Q: The target is a DUF306 domain-containing protein from Bacteroidota.

Target sequence: MINRFLLIFALVTFFCCQKEDFQNNLAETILGNWNIEEGGNFFFEKDSFSASLGCNTFFGEIKITDETINFYLIASTKIGCNDQLRQLEEQFVLLLENSTLIFNIDENLAKLYNSERELIFTLYRK

Starting nanobody, numbered sequentially: QVQLVESGGGLVQAGGSLTLSCVASGRTFNIDFMGWFRQAPGKEREFVAAIAVIDGSTNYADSVKGRFTISRDDAKNTVYLQMNSLKPEETAVYYCAAVRKDDDDDGVDFNRYWGQGTQVTVSS

Here is the predicted structure of the unmutated complex.
Amino acid sequence: MINRFLLIFALVTFFCCQKEDFQNNLAETILGNWNIEEGGNFFFEKDSFSASLGCNTFFGEIKITDETINFYLIASTKIGCNDQLRQLEEQFVLLLENSTLIFNIDENLAKLYNSERELIFTLYRK
Amino acid sequence: QVQLVESGGGLVQAGGSLTLSCVASGRTFNIDFMGWFRQAPGKEREFVAAIAVIDGSTNYADSVKGRFTISRDDAKNTVYLQMNSLKPEETAVYYCAAVRKDDDDDGVDFNRYWGQGTQVTVSS
Repeated sequence: MINRFLLIFALVTFFCCQKEDFQNNLAETILGNWNIEEGGNFFFEKDSFSASLGCNTFFGEIKITDETINFYLIASTKIGCNDQLRQLEEQFVLLLENSTLIFNIDENLAKLYNSERELIFTLYRK
Repeated sequence: QVQLVESGGGLVQAGGSLTLSCVASGRTFNIDFMGWFRQAPGKEREFVAAIAVIDGSTNYADSVKGRFTISRDDAKNTVYLQMNSLKPEETAVYYCAAVRKDDDDDGVDFNRYWGQGTQVTVSS
């Protein structure tokens, strides 16, 4: 007869494996290439991002936890842009230099919000 | 496809120097960044240094500024990491990475490529 102790261990092990797989699957929903609604692109991997608004390329680290993504901008190319793109890139840097956004994904649509629930990005899966 | 092959890892005493190299091959056009990351046992992978291909600008983690230098040989698609004044806590597997940016009618596609890593061990 299997004693009560063995059944408890088996149940706990099974639950832990399912939880880990479920959490990884949720974090994987943001991965890949996304178009920014007003122009540009995000590329997300598990621990890093790349982005462009049409001029310079931006590169940094991210940490994805549940429905939160933390950005840590590391570097950008430094080519000249027209005045409009330069101003957009300056705002982009300030936003992503060290920030936390909350993401909501519905298939091919992602919305990223700041901590004050203001919509920051609308993304379409590429 | 881009393949990245690191070399130059090994054992070195604290305070010593080591040069890593990484050769990119395959579809190497449109690489925007090449760089180095490292992962110590039991820790998350962390950024070390990067160089932008188009303008040569460099970026370093604060922990290595002034001691490490990244450089690139355009003709050989090779990036180097000169590591001076090495510390025992810099013992890690060092990974080369590249970011390729492809433009098409639908905008931009990014891809990131990783090498297999090279072990660096700094003895006290």

All structures and binding outcomes here are computed, not measured.

In the binder's CDR2, Ser57 only grazes target Ser76 and Lys78. Is the Ser57Asp variant worse at binding?

A: No, it is predicted to be equivalent, so the start remains the best design so far. Asp57 forms a salt bridge with target Lys78, but the cost of shedding water may offset that attraction.

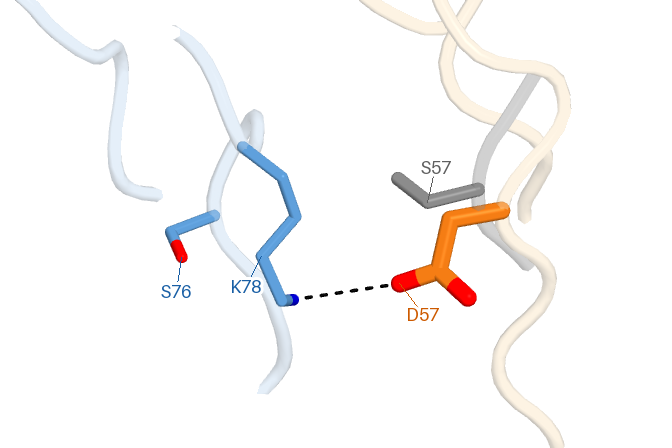
Ser57Asp beside target Ser76 and Lys78, with old side chains gray, new ones orange and target residues blue. Dashes in these pictures mark polar contacts in a single prediction; the discussion ignores those that don't recur across predictions.

Q: CDR2's Asn59 rests against target Ala75. Does Asn59Ile lose affinity?

A: No, predicted affinity is preserved, and Asn59 stays. Isoleucine reaches target Phe59, Leu73 and Ile74 as well as Ala75. It suits that nonpolar patch, so the contacts leave the lack of gain unexplained.

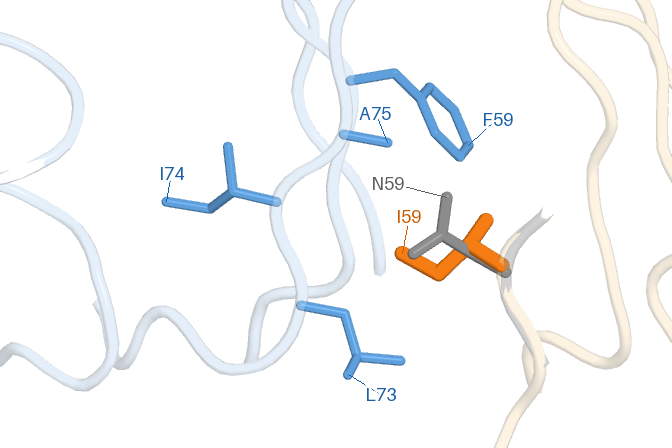
Asn59Ile with target Phe59, Leu73, Ile74 and Ala75, the old binder overlaid on the new pose.

Q: In CDR2, Asp55 hydrogen-bonds to the backbone of target Lys78, which Ser57 brushes. Does Asp55Tyr/Ser57Leu favor or disfavor binding?

A: It strongly disfavors predicted binding and is dropped. No reliable pose emerges. Losing the aspartate's hydrogen bond could matter, as could the added bulk at either position.

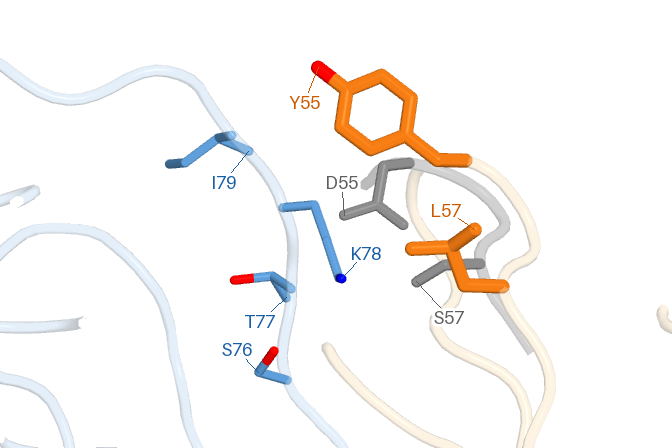
Asp55Tyr/Ser57Leu near target Ser76, Thr77, Lys78 and Ile79.

Q: Asp55Glu/Val99Asp changes that same aspartate and a CDR3 valine that skims target Ser50. What's the verdict?

A: Unfavorable: much weaker predicted binding, with no dependable pose, so both are discarded. Glutamate may be too long for the backbone bond, or Asp99 may bury a charge.

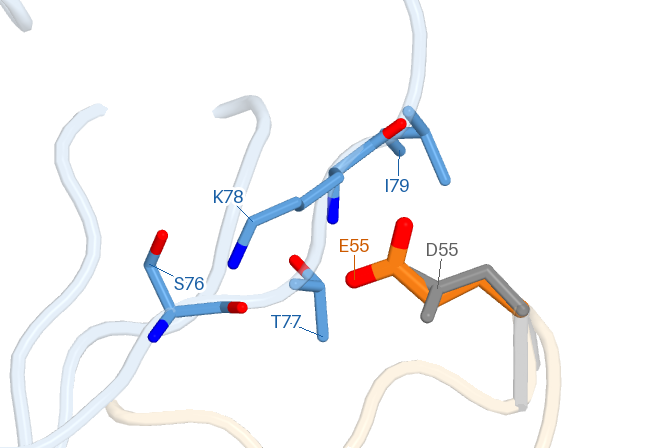
Asp55Glu, overlaid on the earlier pose, near target Ser76, Thr77, Lys78 and Ile79.

Q: In CDR1, Asp32 hydrogen-bonds to target Thr57, while Phe33 lies against target Thr57, Phe59, Ala75, Ser76 and Thr77. Is Asp32Glu/Phe33Val worse?

A: Yes, it is predicted to be worse and is not kept. Its placement is uncertain. Valine may cover too little of the ring's patch, or the longer glutamate may miss its partner.

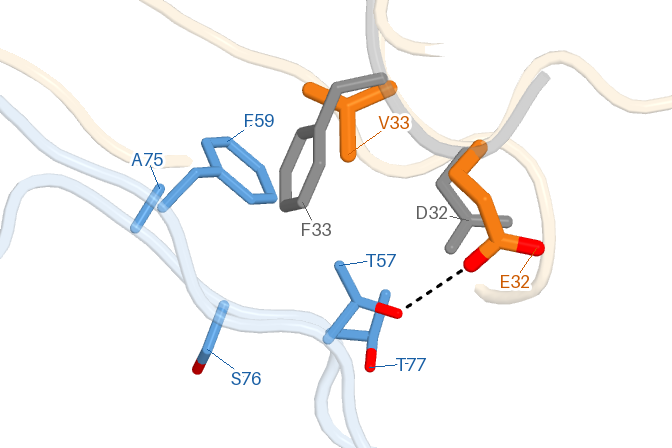
Asp32Glu/Phe33Val with target Thr57, Phe59, Ala75, Ser76 and Thr77.

Q: Ser57Pro/Asp106Glu/Val108Arg/Asn111Trp spans CDR2 and CDR3. Val108 sits against target Asn41 and makes a backbone hydrogen bond with it. The others touch lightly: Ser57 at target Ser76 and Lys78, Asp106 at Asn35 and Lys126, and Asn111 at Phe43. Is affinity lost?

A: Yes, the predicted loss is large, and the start stays ahead. There is no trustworthy pose to explain it, though proline could distort CDR2, and arginine and tryptophan could crowd CDR3.

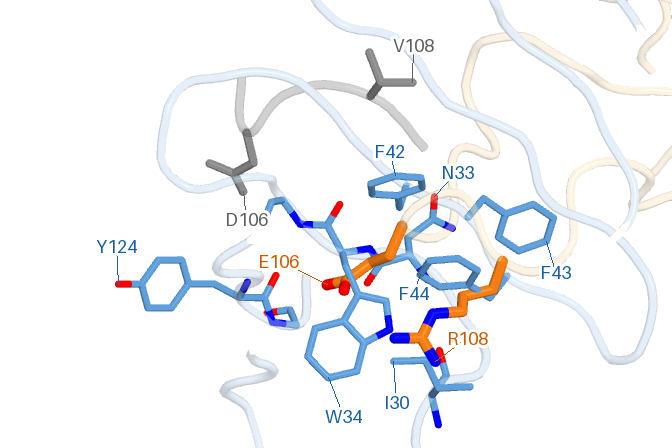
Val108Arg and Asp106Glu, overlaid on the earlier pose, near target Asn33, Asn35, Phe43 and Tyr124.

Q: Phe33 covers the target patch around Phe59 and Ala75, and CDR2's Ile54 leans on target Thr77 and Ile79. Comment on whether Phe33Leu/Ile54Ala favors binding.

A: It neither helps nor hurts in the prediction, and is not adopted. Leu33 keeps only target Thr57, and Ala54 just reaches Ile79. Since so much packing disappears without cost, neither original side chain seems essential.

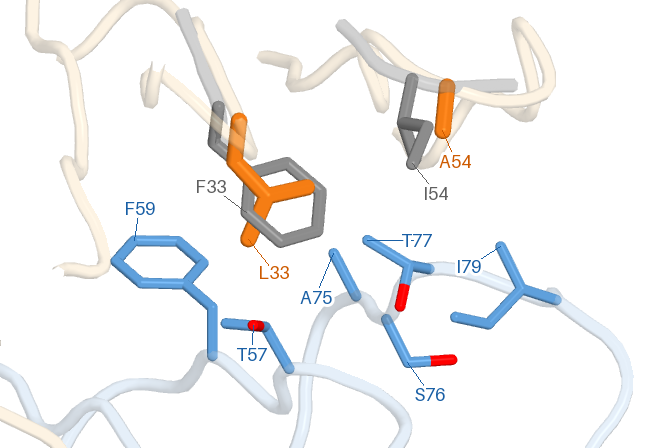
Phe33Leu/Ile54Ala with target Thr57, Phe59, Ala75, Ser76, Thr77 and Ile79.

Q: In CDR3, Lys101 hydrogen-bonds to target Thr57. Phe110 makes a backbone hydrogen bond with target Asn33 and contacts Asn41, Phe43, Ser50, Ala51 and Thr57. What's the verdict on Lys101Arg/Phe110Val?

A: Favorable: much stronger predicted binding, making this the best design so far. Val110 makes backbone hydrogen bonds with target Asn41 and Ser50 and nestles against Ser50, Ala51, Ser52 and Thr57. Arg101 only brushes Thr57, while binder Val99 now meets target Phe59. A smaller residue at 110 may let the loop settle against the target's strands, although the mutations are not tested separately.

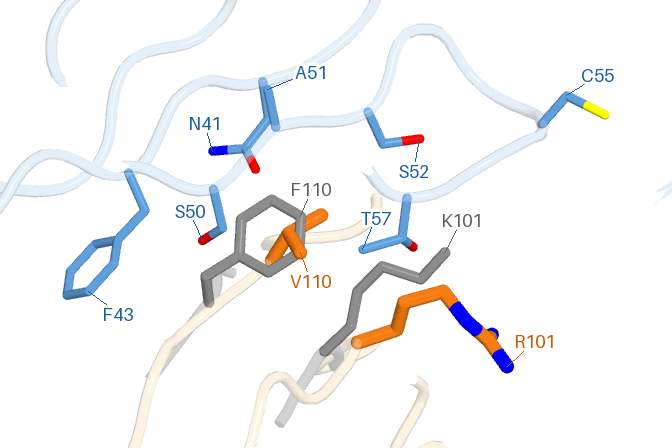
Lys101Arg/Phe110Val with target Asn41, Phe43, Ser50, Ala51, Ser52, Cys55 and Thr57.

Q: CDR2's Ala52 and CDR3's Arg100 have no lasting target contact. In CDR3, Asn111 now hydrogen-bonds to target Asn33, and Arg112 lies against target Phe43, Ser48 and Phe59, bonding to Ser48 and the Phe49 and Gly60 backbone. Is Ala52Ile/Arg100Val/Asn111Gln/Arg112His worse?

A: No, it is predicted to be better and becomes the best design so far. His112 hydrogen-bonds to target Glu45, Ser48 and Ser50 while touching Phe43, Phe49 and Phe59. Gln111 rests on target Phe43, Ile52 grazes Ser76 and Thr77, and Val100 makes no steady contact. Binder Arg101 also gains a bond to the target's Cys55 backbone. Histidine's polar ring plausibly suits this mix of aromatic and polar neighbors, but the credit belongs to the set.

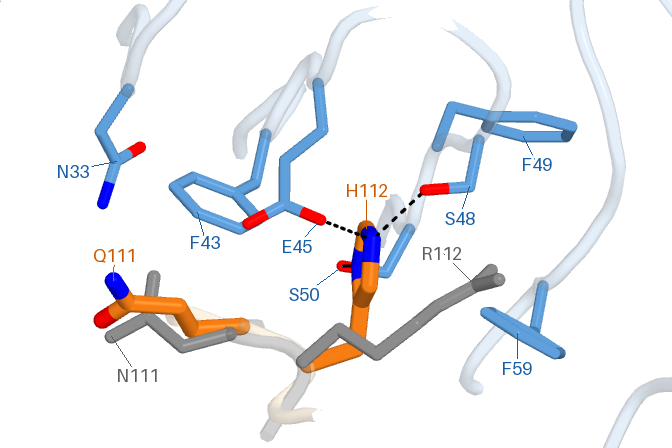
Arg112His and Asn111Gln with target Asn33, Phe43, Glu45, Ser48, Phe49, Ser50 and Phe59.

Q: Asp32 bonds to target Thr57 and touches Thr77. In CDR3, Ala97 has no steady partner, Val108 meets target Ser52 and Gly54, and Val110 sits on target Ser50 to Ser52 and Thr57, with a backbone bond to Asn41. Does Asp32Tyr/Ala97Asn/Val108Leu/Val110Ile lose affinity?

A: Yes, predicted affinity falls sharply, and the set is dropped. Tyr32 touches target Thr57 without bonding, and Asn97 skims Phe59. Leu108 reaches target Gly40, Asn41 and Lys126, while Ile110 trades its Asn41 bond for Asn33, the partner Phe110 had. Binder Asp109 loses target Asn41 too. The larger side chains may push CDR3 out of its seat.

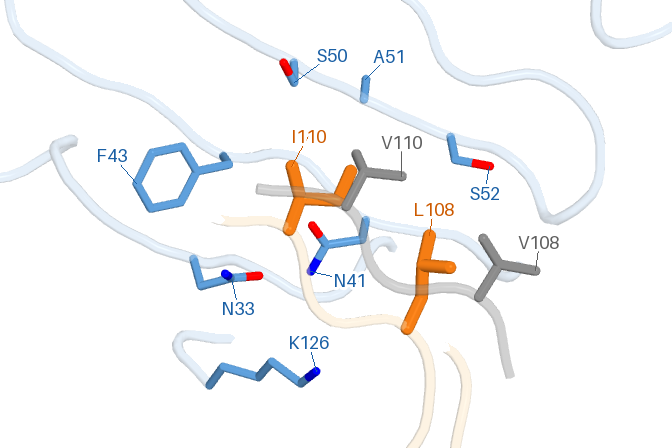
Val110Ile and Val108Leu with target Asn33, Asn41, Phe43, Ser50, Ala51, Ser52 and Lys126.

Q: CDR3's Asp109 hydrogen-bonds to target Asn33 and Asn41 and pairs with Lys126. Phe33 covers the target's Ala75 patch, Val110 sits by its Ala51, and His112 bonds to its Glu45, Ser48 and Ser50. Does Phe33Glu/Asp109Gln/Val110Leu/His112Leu favor or disfavor binding?

A: It heavily disfavors predicted binding, gives no credible pose and is set aside. Glu33 would bring charge to a partly nonpolar patch, and Leu112 cannot make histidine's hydrogen bonds, but no single cause is isolated.

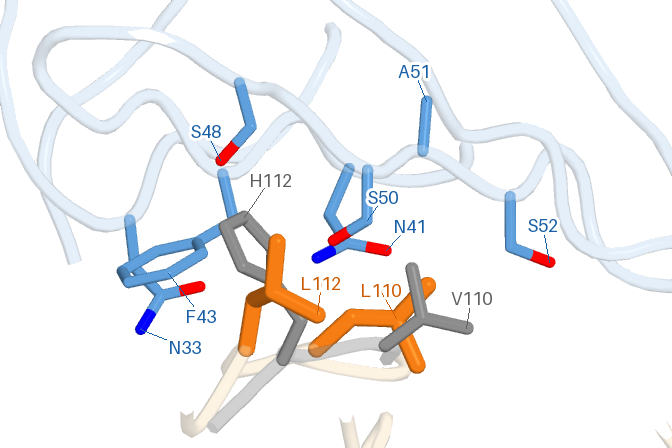
Val110Leu and His112Leu with target Asn33, Asn41, Phe43, Ser48, Ser50, Ala51 and Ser52.

Q: Ile52 lightly touches target Ser76 and Thr77, and Asp109 holds target Asn33, Asn41 and Lys126. What's the verdict on Ile52Leu/Asp109Ser?

A: Indifferent: no real predicted change, so neither is carried forward. Leu52 grazes target Thr77, while Ser109 touches Asn41 and hydrogen-bonds to Lys126. A small polar group apparently can stand in for the salt bridge.

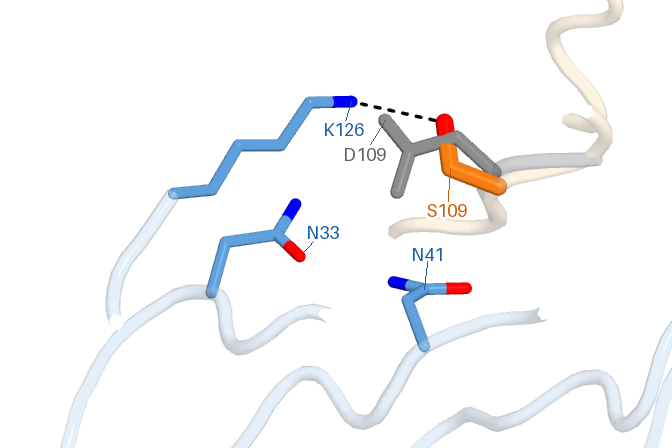
Asp109Ser with target Asn33, Asn41 and Lys126.

Q: Ile52 brushes target Ser76 and Thr77, Ile54 brushes target Ile79, Val108 meets target Ser52 and Gly54, and His112 bonds to target Glu45, Ser48 and Ser50. Is Ile52Ala/Ile54Phe/Val108Tyr/His112Arg worse?

A: Yes, it is modelled as worse and is not retained. Ala52 and Phe54 have no stable contacts, and Tyr108 keeps only target Gly54. Arg112 bonds to target Ser50 and the Phe49 and Gly60 backbone but loses Glu45 and Ser48. This fits the earlier gain with Ile52 and His112, without separating them.

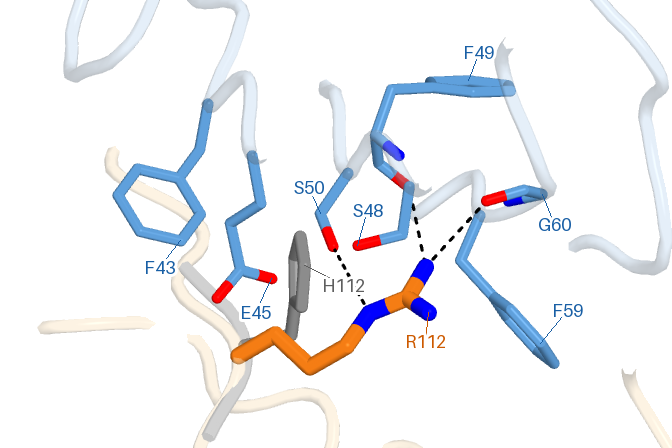
His112Arg with target Phe43, Glu45, Ser48, Phe49, Ser50, Phe59 and Gly60.

Q: Phe33 still spans target Thr57, Phe59, Ala75, Ser76 and Thr77. Does Phe33Ile alone lose affinity?

A: No, it gains predicted affinity and becomes the best design so far. Ile33 keeps target Phe59, Ala75 and Ser76, and binder Ile52 now presses against Ser76. The more compact side chain may preserve useful packing while letting CDR2 approach.

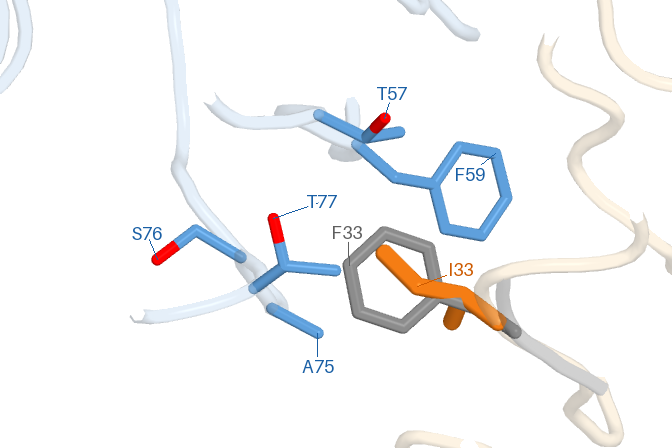
Phe33Ile with target Thr57, Phe59, Ala75, Ser76 and Thr77.

Q: Ile52 now lies along target Ala75 to Thr77, and Asn59 bonds to the target's Ile74 backbone. Arg101 bonds to target Thr57 and the Cys55 backbone, and Asp109 to target Asn33, Asn41 and Lys126. Comment on whether Ile52Met/Asn59Tyr/Arg101Thr/Asp109Glu favors binding.

A: It disfavors predicted binding and is dropped. Met52 keeps the same partners, and Tyr59 swaps its backbone bond for one to target Lys78. Thr101 loses target Cys55, and Glu109 keeps the salt bridge but not the asparagine hydrogen bonds. Binder Ile33 also leaves target Ala75 and Ser76. These losses probably add up.

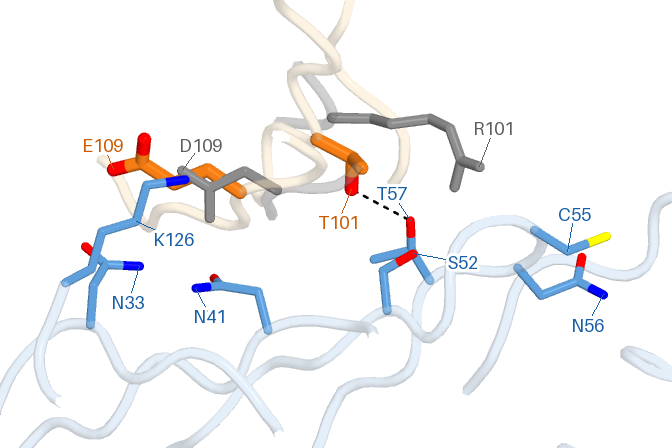
Asp109Glu and Arg101Thr with target Asn33, Asn41, Ser52, Cys55, Asn56, Thr57 and Lys126.

Q: Val100 has no steady target contact, and Val108 touches target Gly54. What's the verdict on Val100Thr/Val108Ser?

A: Indifferent: predicted binding is about the same, and both valines stay. Thr100 finds no lasting partner, and Ser108 merely skims target Gly54 and its surroundings. Neither position seems to need a nonpolar side chain.

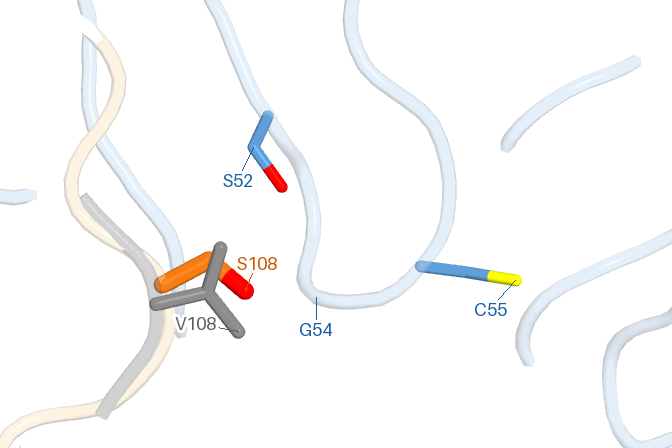
Val108Ser with target Ser52, Gly54 and Cys55.

Q: Ile33 contacts target Phe59, Ala75 and Ser76, Ile52 covers target Ala75 to Thr77, and Val99 meets target Thr57 and Phe59. Arg101 bonds to target Cys55 and Thr57. Is Ile33Thr/Ile52Val/Val99Ile/Arg101Thr worse?

A: Yes, it is predicted to be far worse and is discarded. Thr33 has no stable contact, Val52 keeps only target Thr77, Ile99 only Phe59, and Thr101 only Thr57. Shortening both isoleucines likely leaves the target's Ala75 patch poorly covered.

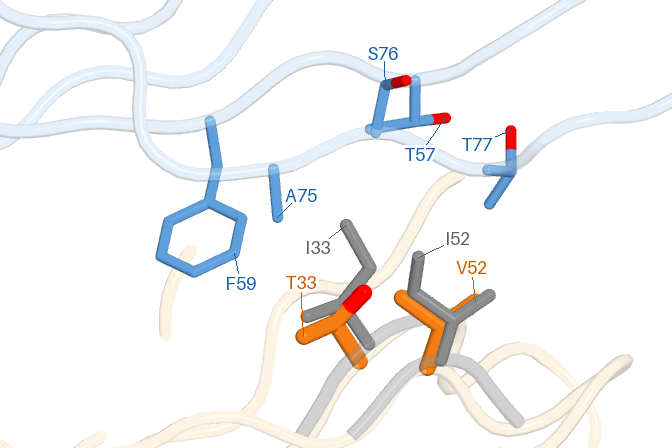
Ile33Thr and Ile52Val with target Thr57, Phe59, Ala75, Ser76 and Thr77.

Q: Ile52Lys/Arg101Ser/Val110Phe/His112Trp replaces binder residues that meet, respectively, target Ala75 to Thr77, Cys55 and Thr57, the Ala51 area, and the Glu45 and Ser48 area. Is affinity lost?

A: Yes, much predicted affinity is lost, and the set is not kept. No pose is convincing. Large rings may crowd CDR3, Lys52 may bury a charge, and Ser101 is probably too short to reach target Cys55.

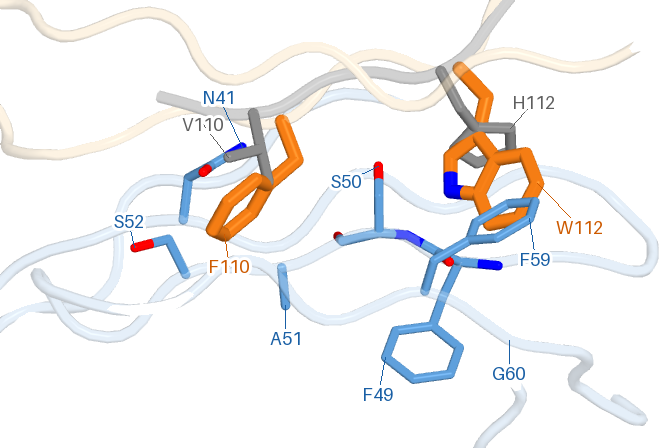
His112Trp and Val110Phe, overlaid on the earlier pose, with target Asn41, Phe49, Ser50, Ala51, Ser52, Phe59 and Gly60.

Q: Which design is best overall?

A: The one carrying Phe33Ile/Ala52Ile/Arg100Val/Lys101Arg/Asn111Gln/Arg112His together with Phe110Val. It has a confidently modelled interface and is predicted to bind far better than the start.

Final sequence: QVQLVESGGGLVQAGGSLTLSCVASGRTFNIDIMGWFRQAPGKEREFVAAIIVIDGSTNYADSVKGRFTISRDDAKNTVYLQMNSLKPEETAVYYCAAVVRDDDDDGVDVQHYWGQGTQVTVSS

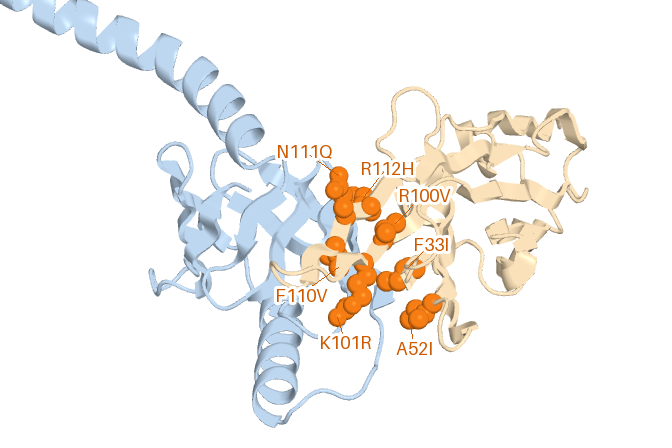
The final complex, with the target pale blue, the binder pale orange and mutated side chains as orange spheres.

Q: What does this target want from a binder?

A: The predictions favor compact side chains against its strands. In CDR3, that means valine at 110 against target Ser50 to Ser52, and histidine at 112 bonding to target Glu45, Ser48 and Ser50. Arg101 reaches the target's Cys55 backbone, and a small polar residue at 109 serves target Asn41 and Lys126.

They also favor isoleucines at binder positions 33 and 52 over the target's Ala75 and Ser76, with framework Phe37 and Phe47 against target Ile74. Only Phe33Ile shows a gain on its own; the other preferences are inferred from combinations.

Designs that enlarge binder position 110, replace His112 or Asp55, or put valine, threonine or glutamate at 33 all fare worse in the predictions, though always alongside other mutations. Extra contacts alone, as with Ser57Asp and Asn59Ile, bring no predicted gain.